# Editing a nanobody against an Ekhidna DUF4468 protein

The starting design is a 126-residue nanobody modelled against a helical surface of a DUF4468 domain-containing protein from Ekhidna.

Target sequence: MKKAVLMICMIAYFGVVNAQEEITFSDEELTKYATVMVWAEKQKEVMTETYNGWINNDQTLEAARFVKIKSAGGDSLKLQKFEVTDEELVAFEQIQTSYDSMTSSFKEVYIGKIKGDIGAGLYNSLKKELKSNDEIKTRYQAIYEGLKNESATEEEEESEE

Starting nanobody: QVQLVESGGGLVQPGGSLRLSCVASGFLFLGFDLGDMGWFRQAPGKEREGLSRIESDDDGGTSYSDSVKGRFTISRDNAKNTVYLQMNSLKPEDTAVYYCARLRPGGLSPSDADYWGQGTQVTVSS

Predicted complex (target, then binder):
């Protein structure tokens, strides 16, 4: 509570007084951003595994055939050349619809975390500085890797318990 | 087996343009549109440096290093599992091997890359 109030005041103060000074971020601010990004990385891994599972468990399409149909990109001439059957196309479309639904749900949660856990102003400022500011990049990466390592250690401790 | 393949490199005169492509292939990249993508380069005797990043989200947010901002444009076509780098106003100092990479969220350092391509040579010379 006190840290959040003090940090808000310091950020507002720097924003008003320091129009000519270099933008900087606390480790706490970098941690808010990195925490959401570590979460997003894990969710993308889970979504990839889920998608692969649907493809591998499908009764109509082998994985190689799925990839070939996907490579057509919806082009009816390519689908015809590949001799894609109606049954195959239905199976393909069902998987793709489920994938689109899953990724849309992820996006909603991700945007919510950006707004709620980071805040739009801090997110936009950090995103800008992470593009070009080597000091911020280096600090961010150290925090990111630390959060990933801490999460992995906690999982091992829980498993041993 | 290489799962990211760059193409479009070559010899070009100063002030010229090139368009690089990077195609993701195989089963491992079925969720290509979940991946943030980037372009890097490595000149002889130098460390690999990040040039550009494109986000996976719907807004397709992009970022650029100061060395290429305004001259290079990253884009993607998720239906083709392809990311592009349009390079304009090329200079001799742009001579390097160019790599595409899949990136973890948030960064543009080489350590943020999960997968690398094999690279394509770009040479800018008279």
């Amino acid at each position: 509570m006190k840290k959040a109030v003090l940090m808000i005041c310091m950020i507002a103060y720097f924003g008003v007084v320091n129009a000519q000074e270099e933008i900087t971020f606390s480790d706490e601010e970098l941690t808010k951003y990195a925490t959401v990004m570590v979460w997003a990385e894990k969710q993308k891994e889970v979504m990839t595994e889920t998608y692969n599972g649907w493809i591998n468990n499908d009764q109509t399409l082998e994985a190689a055939r799925f990839v070939k149909i996907k490579s057509a990109g919806g082009d009816s001439l390519k689908l015809q050349k590949f001799e894609v059957t109606d049954e195959e196309l239905v199976a393909f479309e069902q998987i793709q619809t489920s994938y689109d639904s899953m990724t849309s749900s992820f996006k909603e949660v991700y945007i919510g975390k950006i707004k709620g856990d980071i805040g739009a102003g801090l997110y936009n400022s950090l995103k800008k500085e992470l593009k070009s500011n080597d000091e911020i990049k280096t600090r961010y990466q150290a925090i990111y890797e630390g959060l990933k390592n801490e999460s992995a250690t906690e999982e091992e401790e829980e498993s041993e318990e | 087996q290489v799962q990211l393949v760059e193409s479009g490199g070559g010899l070009v005169q100063p002030g010229g343009s090139l368009r690089l492509s990077c195609v993701a292939s195989g089963f491992l990249f079925l969720g290509f549109d979940l991946g943030d993508m980037g372009w890097f380069r490595q000149a002889p005797g130098k460390e690999r440096e990040g040039l550009s990043r494109i986000e996976s989200d719907d807004d397709g947010g992009t970022s650029y290093s100061d060395s290429v901002k305004g001259r290079f444009t990253i884009s993607r076509d998720n239906a083709k599992n392809t990311v592009y780098l349009q390079m304009n106003s090329l200079k001799p100092e742009d001579t390097a091997v160019y790599y595409c990479a899949r990136l973890r969220p948030g960064g543009l350092s080489p350590s943020d890359a999960d997968y690398w391509g094999q690279g394509t040579q770009v040479t800018v010379s008279s």

Numbering is sequential along each chain and follows no antibody scheme. In CDR1, F27, L30, D33 and L34 cover a largely uncharged patch that includes the target's M47, Y51, N52, V67 and Y99. The binder's D36 and S56 meet target K44, while CDR3 reaches the target's M37, E41, Q141 and E145.

All structures are computed rather than measured, as is every verdict on whether an edit strengthens, weakens or preserves binding. Each candidate is made from the best design so far, called the parent, and compared with it.

## 1. R104D

Introduced into this binder, R104D is a large setback for predicted binding. In CDR3, R104 lies against the target's E41 and Y144 and forms salt bridges with E41 and E145, despite the like charge of target K148 nearby. The aspartate version cannot be placed reliably, probably because a short acid now faces those glutamates.

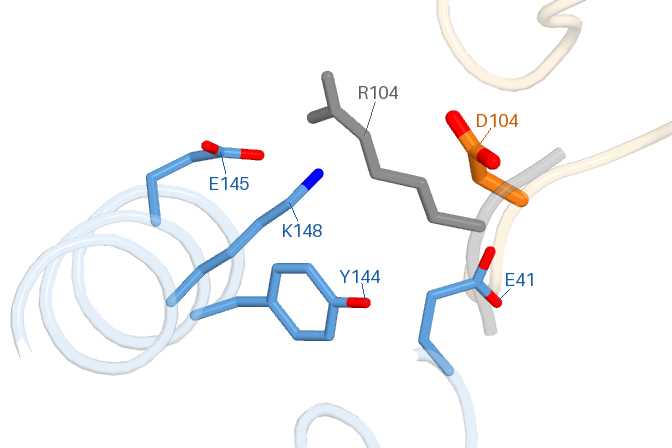
R104D, with the old side chain in gray, the new one in orange, and target E41, Y144, E145 and K148 in blue. Throughout, dashed lines are the polar contacts of just the one model drawn; the discussion ignores those that don't recur across predictions.

## 2. S111D

Following S111D, predicted binding to the target is reduced. The CDR3 serine touches target Q141 and hydrogen-bonds to it, whereas the candidate has no dependable pose. Aspartate can also accept hydrogen bonds, so its charge or extra size may be the difficulty.

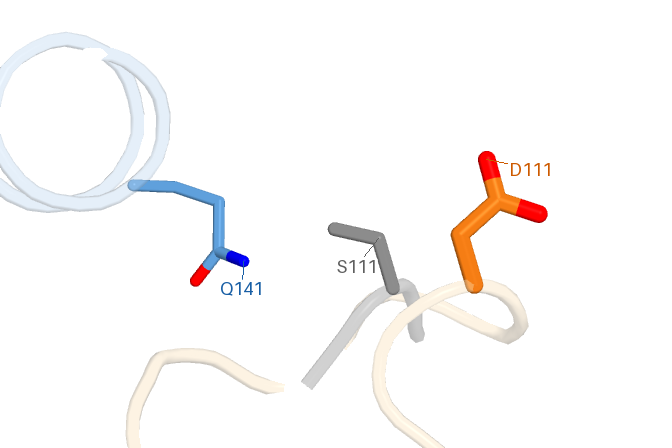
S111D beside target Q141.

## 3. L30D+S111N

Put simply, L30D+S111N is expected to make this binder stick much less tightly. The parent's L30 nestles among the target's Y51, I55, F66 and V67, and its S111 bonds to target Q141. The new contacts are uncertain. Burying a charge in that hydrophobic patch is a plausible cost, but the asparagine may contribute too.

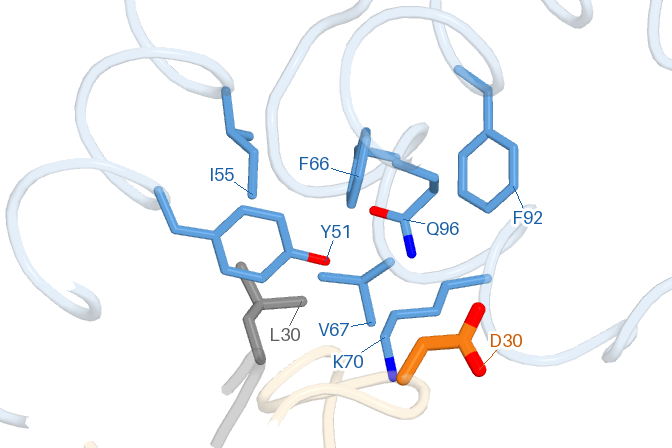
L30D laid onto the parent's pose, near target Y51, I55, F66 and V67.

## 4. G106D

If the binder acquires G106D, the complex is predicted to be less stable. This CDR3 glycine only grazes the target's Y33, M37, L130 and Y140. No clear binding arrangement emerges with aspartate, whose charge may sit poorly among such nonpolar and aromatic neighbours.

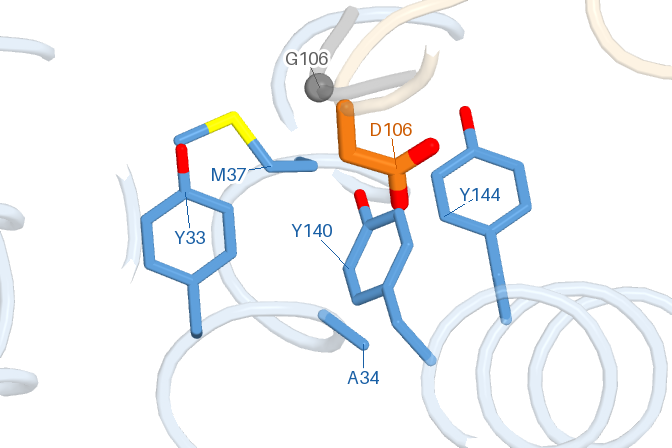
G106D laid onto the parent's pose, near target Y33, M37 and Y140.

## 5. G31V+D33R

In this binder, G31V+D33R is a major loss for computed binding. The parent's G31 brushes target Y51 and Y99, while its D33 rests on Y99 and hydrogen-bonds to it. The candidate's placement is unresolved. Reversing the charge may disrupt that bond, though the effect cannot be separated from the valine's.

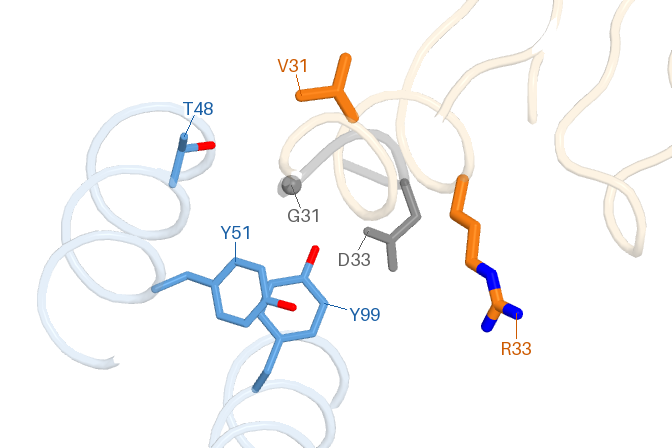
G31V+D33R with target T48, Y51 and Y99.

## 6. E55Y

After E55Y, modelled binding is sharply reduced. E55 in CDR2 makes only glancing contact with target K127, and the tyrosine version has no trustworthy pose. So little contact does not explain so large a drop, although an attraction to the lysine may be lost.

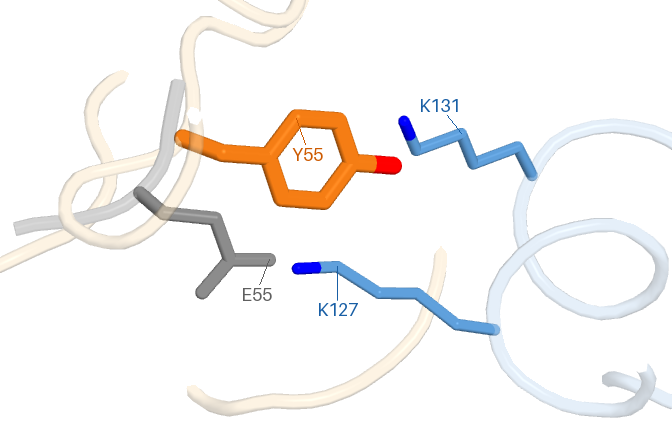
E55Y near target K127 and K131.

## 7. D33L

In short, D33L loosens the binder's predicted hold. Leucine is close to aspartate in shape, but its side chain cannot hydrogen-bond to target Y99. Its own contacts are unclear, yet the result suggests that hydrophobic packing is a poor substitute for the polar contact.

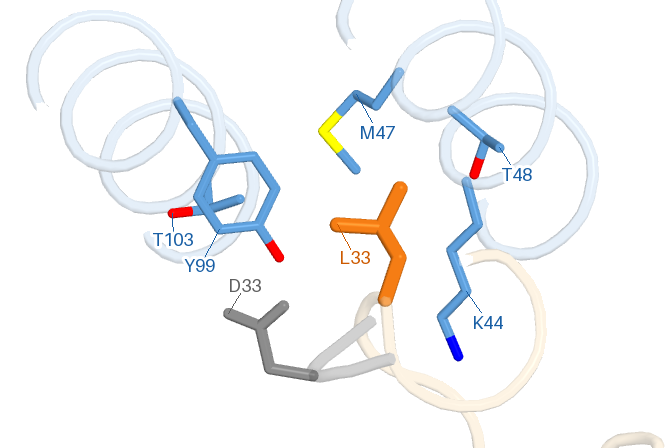
D33L with target K44, M47, Y99 and T103.

## 8. F27D+G61Q

With F27D+G61Q in the binder, the complex is expected to be far less stable. In the parent, F27 leans on target N52, and G61 in CDR2 just reaches target K127. The candidate cannot be positioned with confidence. Losing the ring, replacing a flexible glycine, or both could be responsible.

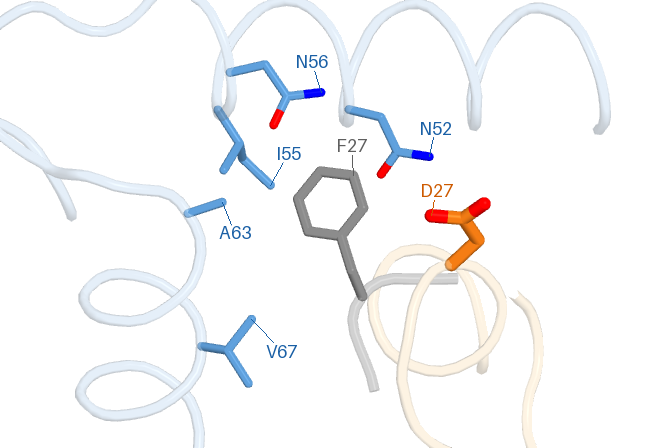
F27D near target N52, I55 and N56.

## 9. D36A

Brought into this binder, D36A is a setback for predicted binding. Alanine removes the CDR1 carboxylate that pairs with target K44, and the resulting pose is uncertain. The missing salt bridge is the likely cause. The starting design remains the parent.

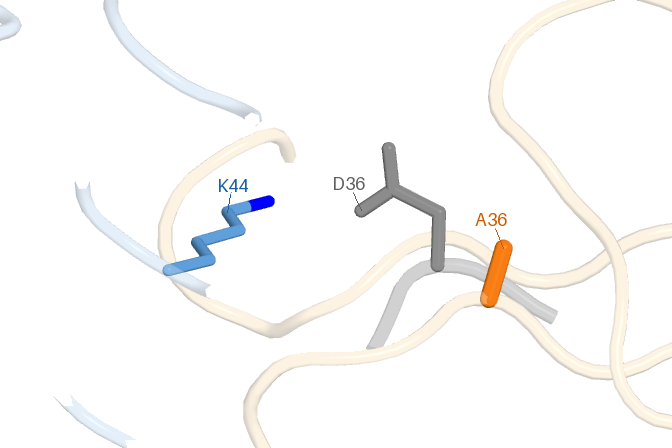
D36A beside target K44.

## 10. G31T+D59E

Following G31T+D59E, predicted binding is enhanced. Where the glycine hardly met the target, T31 now sits against its T48 and Y51. Position 59 in CDR2 makes no lasting contact as either acid. Threonine filling a gap is therefore the simplest reading, although neither edit is tested alone.

Elsewhere, the binder's F27 gains target T48, and its L30 trades target Y51 for K70. The hydrogen bond from binder N81 to target K70 disappears, as does the salt bridge from binder R104 to target E41. Both edits are carried forward.

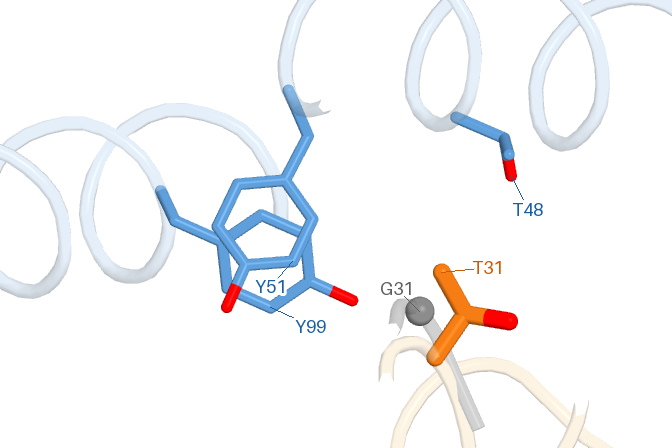
G31T with target T48, Y51 and Y99.

## 11. D33F+G107M

Simply stated, D33F+G107M is predicted to make the binder hold far less tightly. Phenylalanine cannot reproduce the hydrogen bond from D33 to target Y99, and methionine adds bulk where G107 in CDR3 skims target Y140. No reliable pose results. This agrees with the other replacements of D33, but G107M may share the blame.

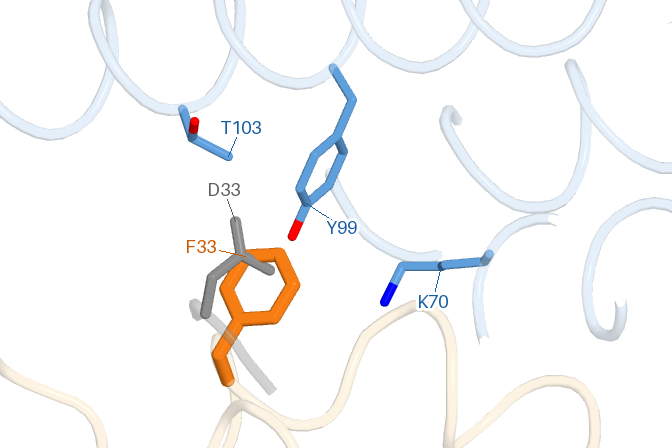
D33F near target K70, Y99 and T103.

## 12. G35F

Once the binder acquires G35F, the complex is predicted to be more stable. The CDR1 glycine has no consistent target contact, whereas F35 lies against target K44. Lysine has a long hydrocarbon stem beneath its charge, which probably gives the ring a useful surface.

The binder's T31 also gains a hydrogen bond to target T48, its L30 regains target Y51, and its F27 shifts from target T48 to N56. Binder F29 loses contact with target K70 and S71. This candidate becomes the parent.

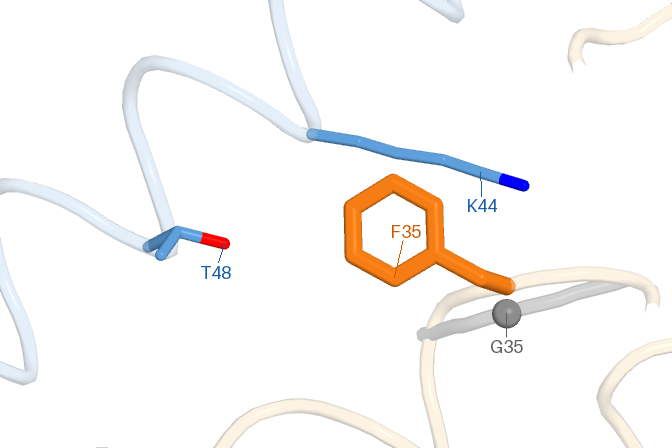
G35F with target K44 and T48.

## 13. L34Y

Introduced into this parent, L34Y is a severe setback for modelled binding. L34 fits among the target's M47, Y99 and T103, and its backbone hydrogen-bonds to target K44. Tyrosine leaves the pose in doubt, perhaps because its rigid ring is too large for the space.

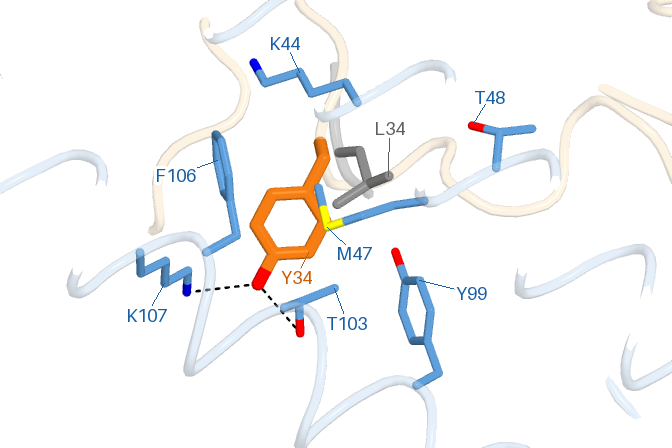
L34Y among target K44, M47, Y99 and T103.

## 14. T31V+D112S

After T31V+D112S, computed binding is greatly reduced. V31 still touches target T48 and Y51, but lacks the threonine's hydrogen bond to T48 and its packing against target Y99. In CDR3, D112 hydrogen-bonds to target Q141, which S112 scarcely reaches.

Binder F29 picks up target V67, K70 and S71, while binder F27 loses target N56. The added packing apparently cannot make up for the lost hydrogen bonds, though each edit's share is unknown.

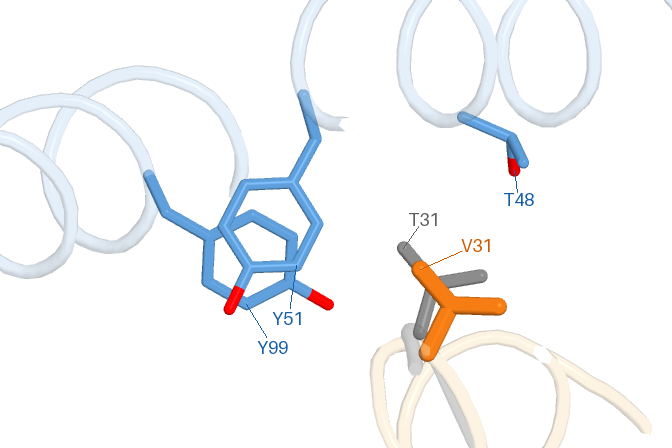
T31V with target T48, Y51 and Y99.

## 15. L30Q+G106L

In plain terms, L30Q+G106L makes the binder's predicted grip much weaker. Q30 keeps the leucine's contact with target Y51 and gives up target V67, while hydrogen-bonding to target K70 through backbone and side chain. L106 presses on target Y33 and Y140, where glycine made little contact.

Meanwhile, binder L34 loses target T103, binder R104 loses its salt bridge to target E145, and binder D112 loses its bond to target Q141. The local gains may come at the price of shifting the wider interface.

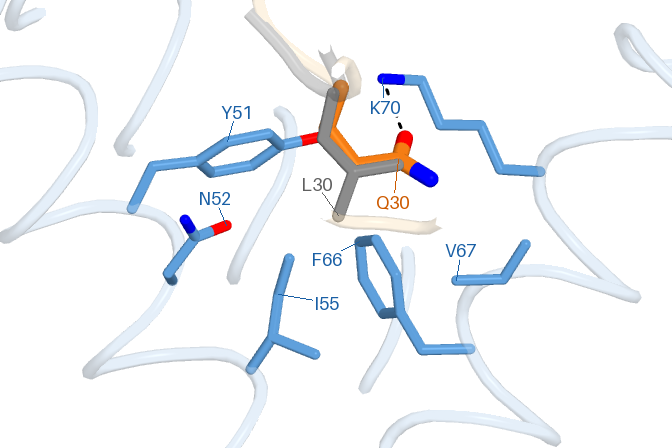
L30Q near target Y51, V67 and K70.

## 16. L34F+D112E

Should the binder acquire L34F+D112E, the complex is expected to be much less stable. Both edits enlarge residues that already reach the target: L34 at its M47, Y99 and T103, and D112 at its Q141. The new contacts cannot be assigned. Crowding at position 34 would fit the tyrosine result, but the longer acid could also matter.

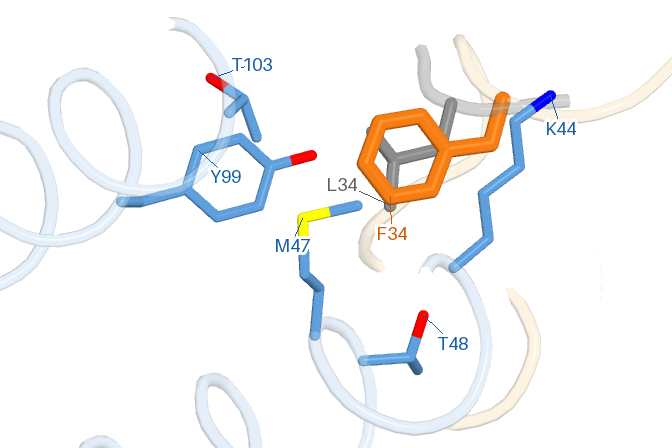
L34F among target K44, M47, Y99 and T103.

## 17. R104H

Placed in this binder, R104H is a large setback for predicted binding. In the current parent, R104 forms salt bridges with target E41 and E145. H104 rests against target E41 and Y144 without either bridge. Histidine is shorter and mostly neutral, so this result, like R104D, points to a need for reach and positive charge.

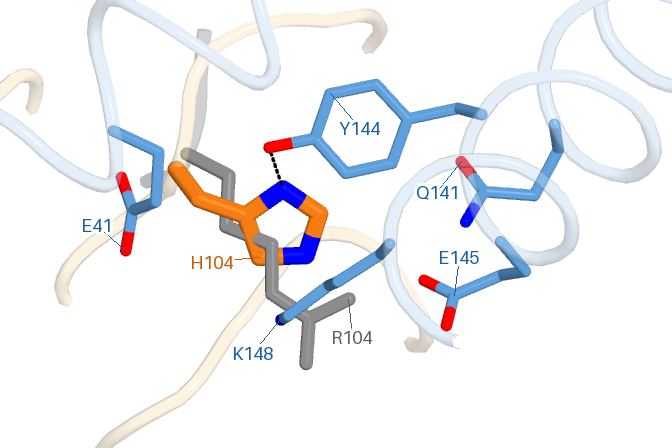
R104H with target E41, Y144, E145 and K148.

## The best design and what the target favors

The best design of the series carries G31T+G35F+D59E, and its predicted binding is far better than that of the start.

Final nanobody: QVQLVESGGGLVQPGGSLRLSCVASGFLFLTFDLFDMGWFRQAPGKEREGLSRIESDDEGGTSYSDSVKGRFTISRDNAKNTVYLQMNSLKPEDTAVYYCARLRPGGLSPSDADYWGQGTQVTVSS

Its interface is modelled with confidence, with T31 and F35 extending the CDR1 contact surface and E59 making no steady contact.

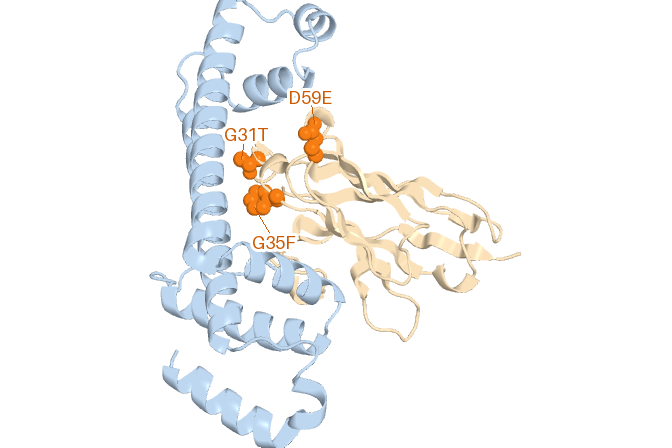
The whole final complex, with the target in pale blue, the binder in pale orange and side chains that differ from the start as orange spheres.

The predictions favor a CDR1 that combines close packing with well-placed polar groups. That means leucine at 30 against target Y51 and V67, leucine at 34 against target M47, Y99 and T103, and phenylalanine at 35 along target K44. Aspartate at 33 and threonine at 31 supply hydrogen bonds to target Y99 and T48, and phenylalanine at 27 covers target N52 and N56. The evidence for 27, 30 and 31 comes only from paired edits.

In CDR3, they favor arginine at 104 facing target E41 and E145, and serine at 111 and probably aspartate at 112 beside target Q141. The binder's other tested acids at the interface also look worth keeping: E55 forms a salt bridge with target K127 in the final model, and removing D36 hurts the starting design, although its bridge is absent from the final interface.

The predictions argue against an aromatic ring at 34, a nonpolar side chain at 33, an acid at 104, 106 or 111, and new contacts that come at the expense of the hydrogen bonds and salt bridges around target Q141 and E145.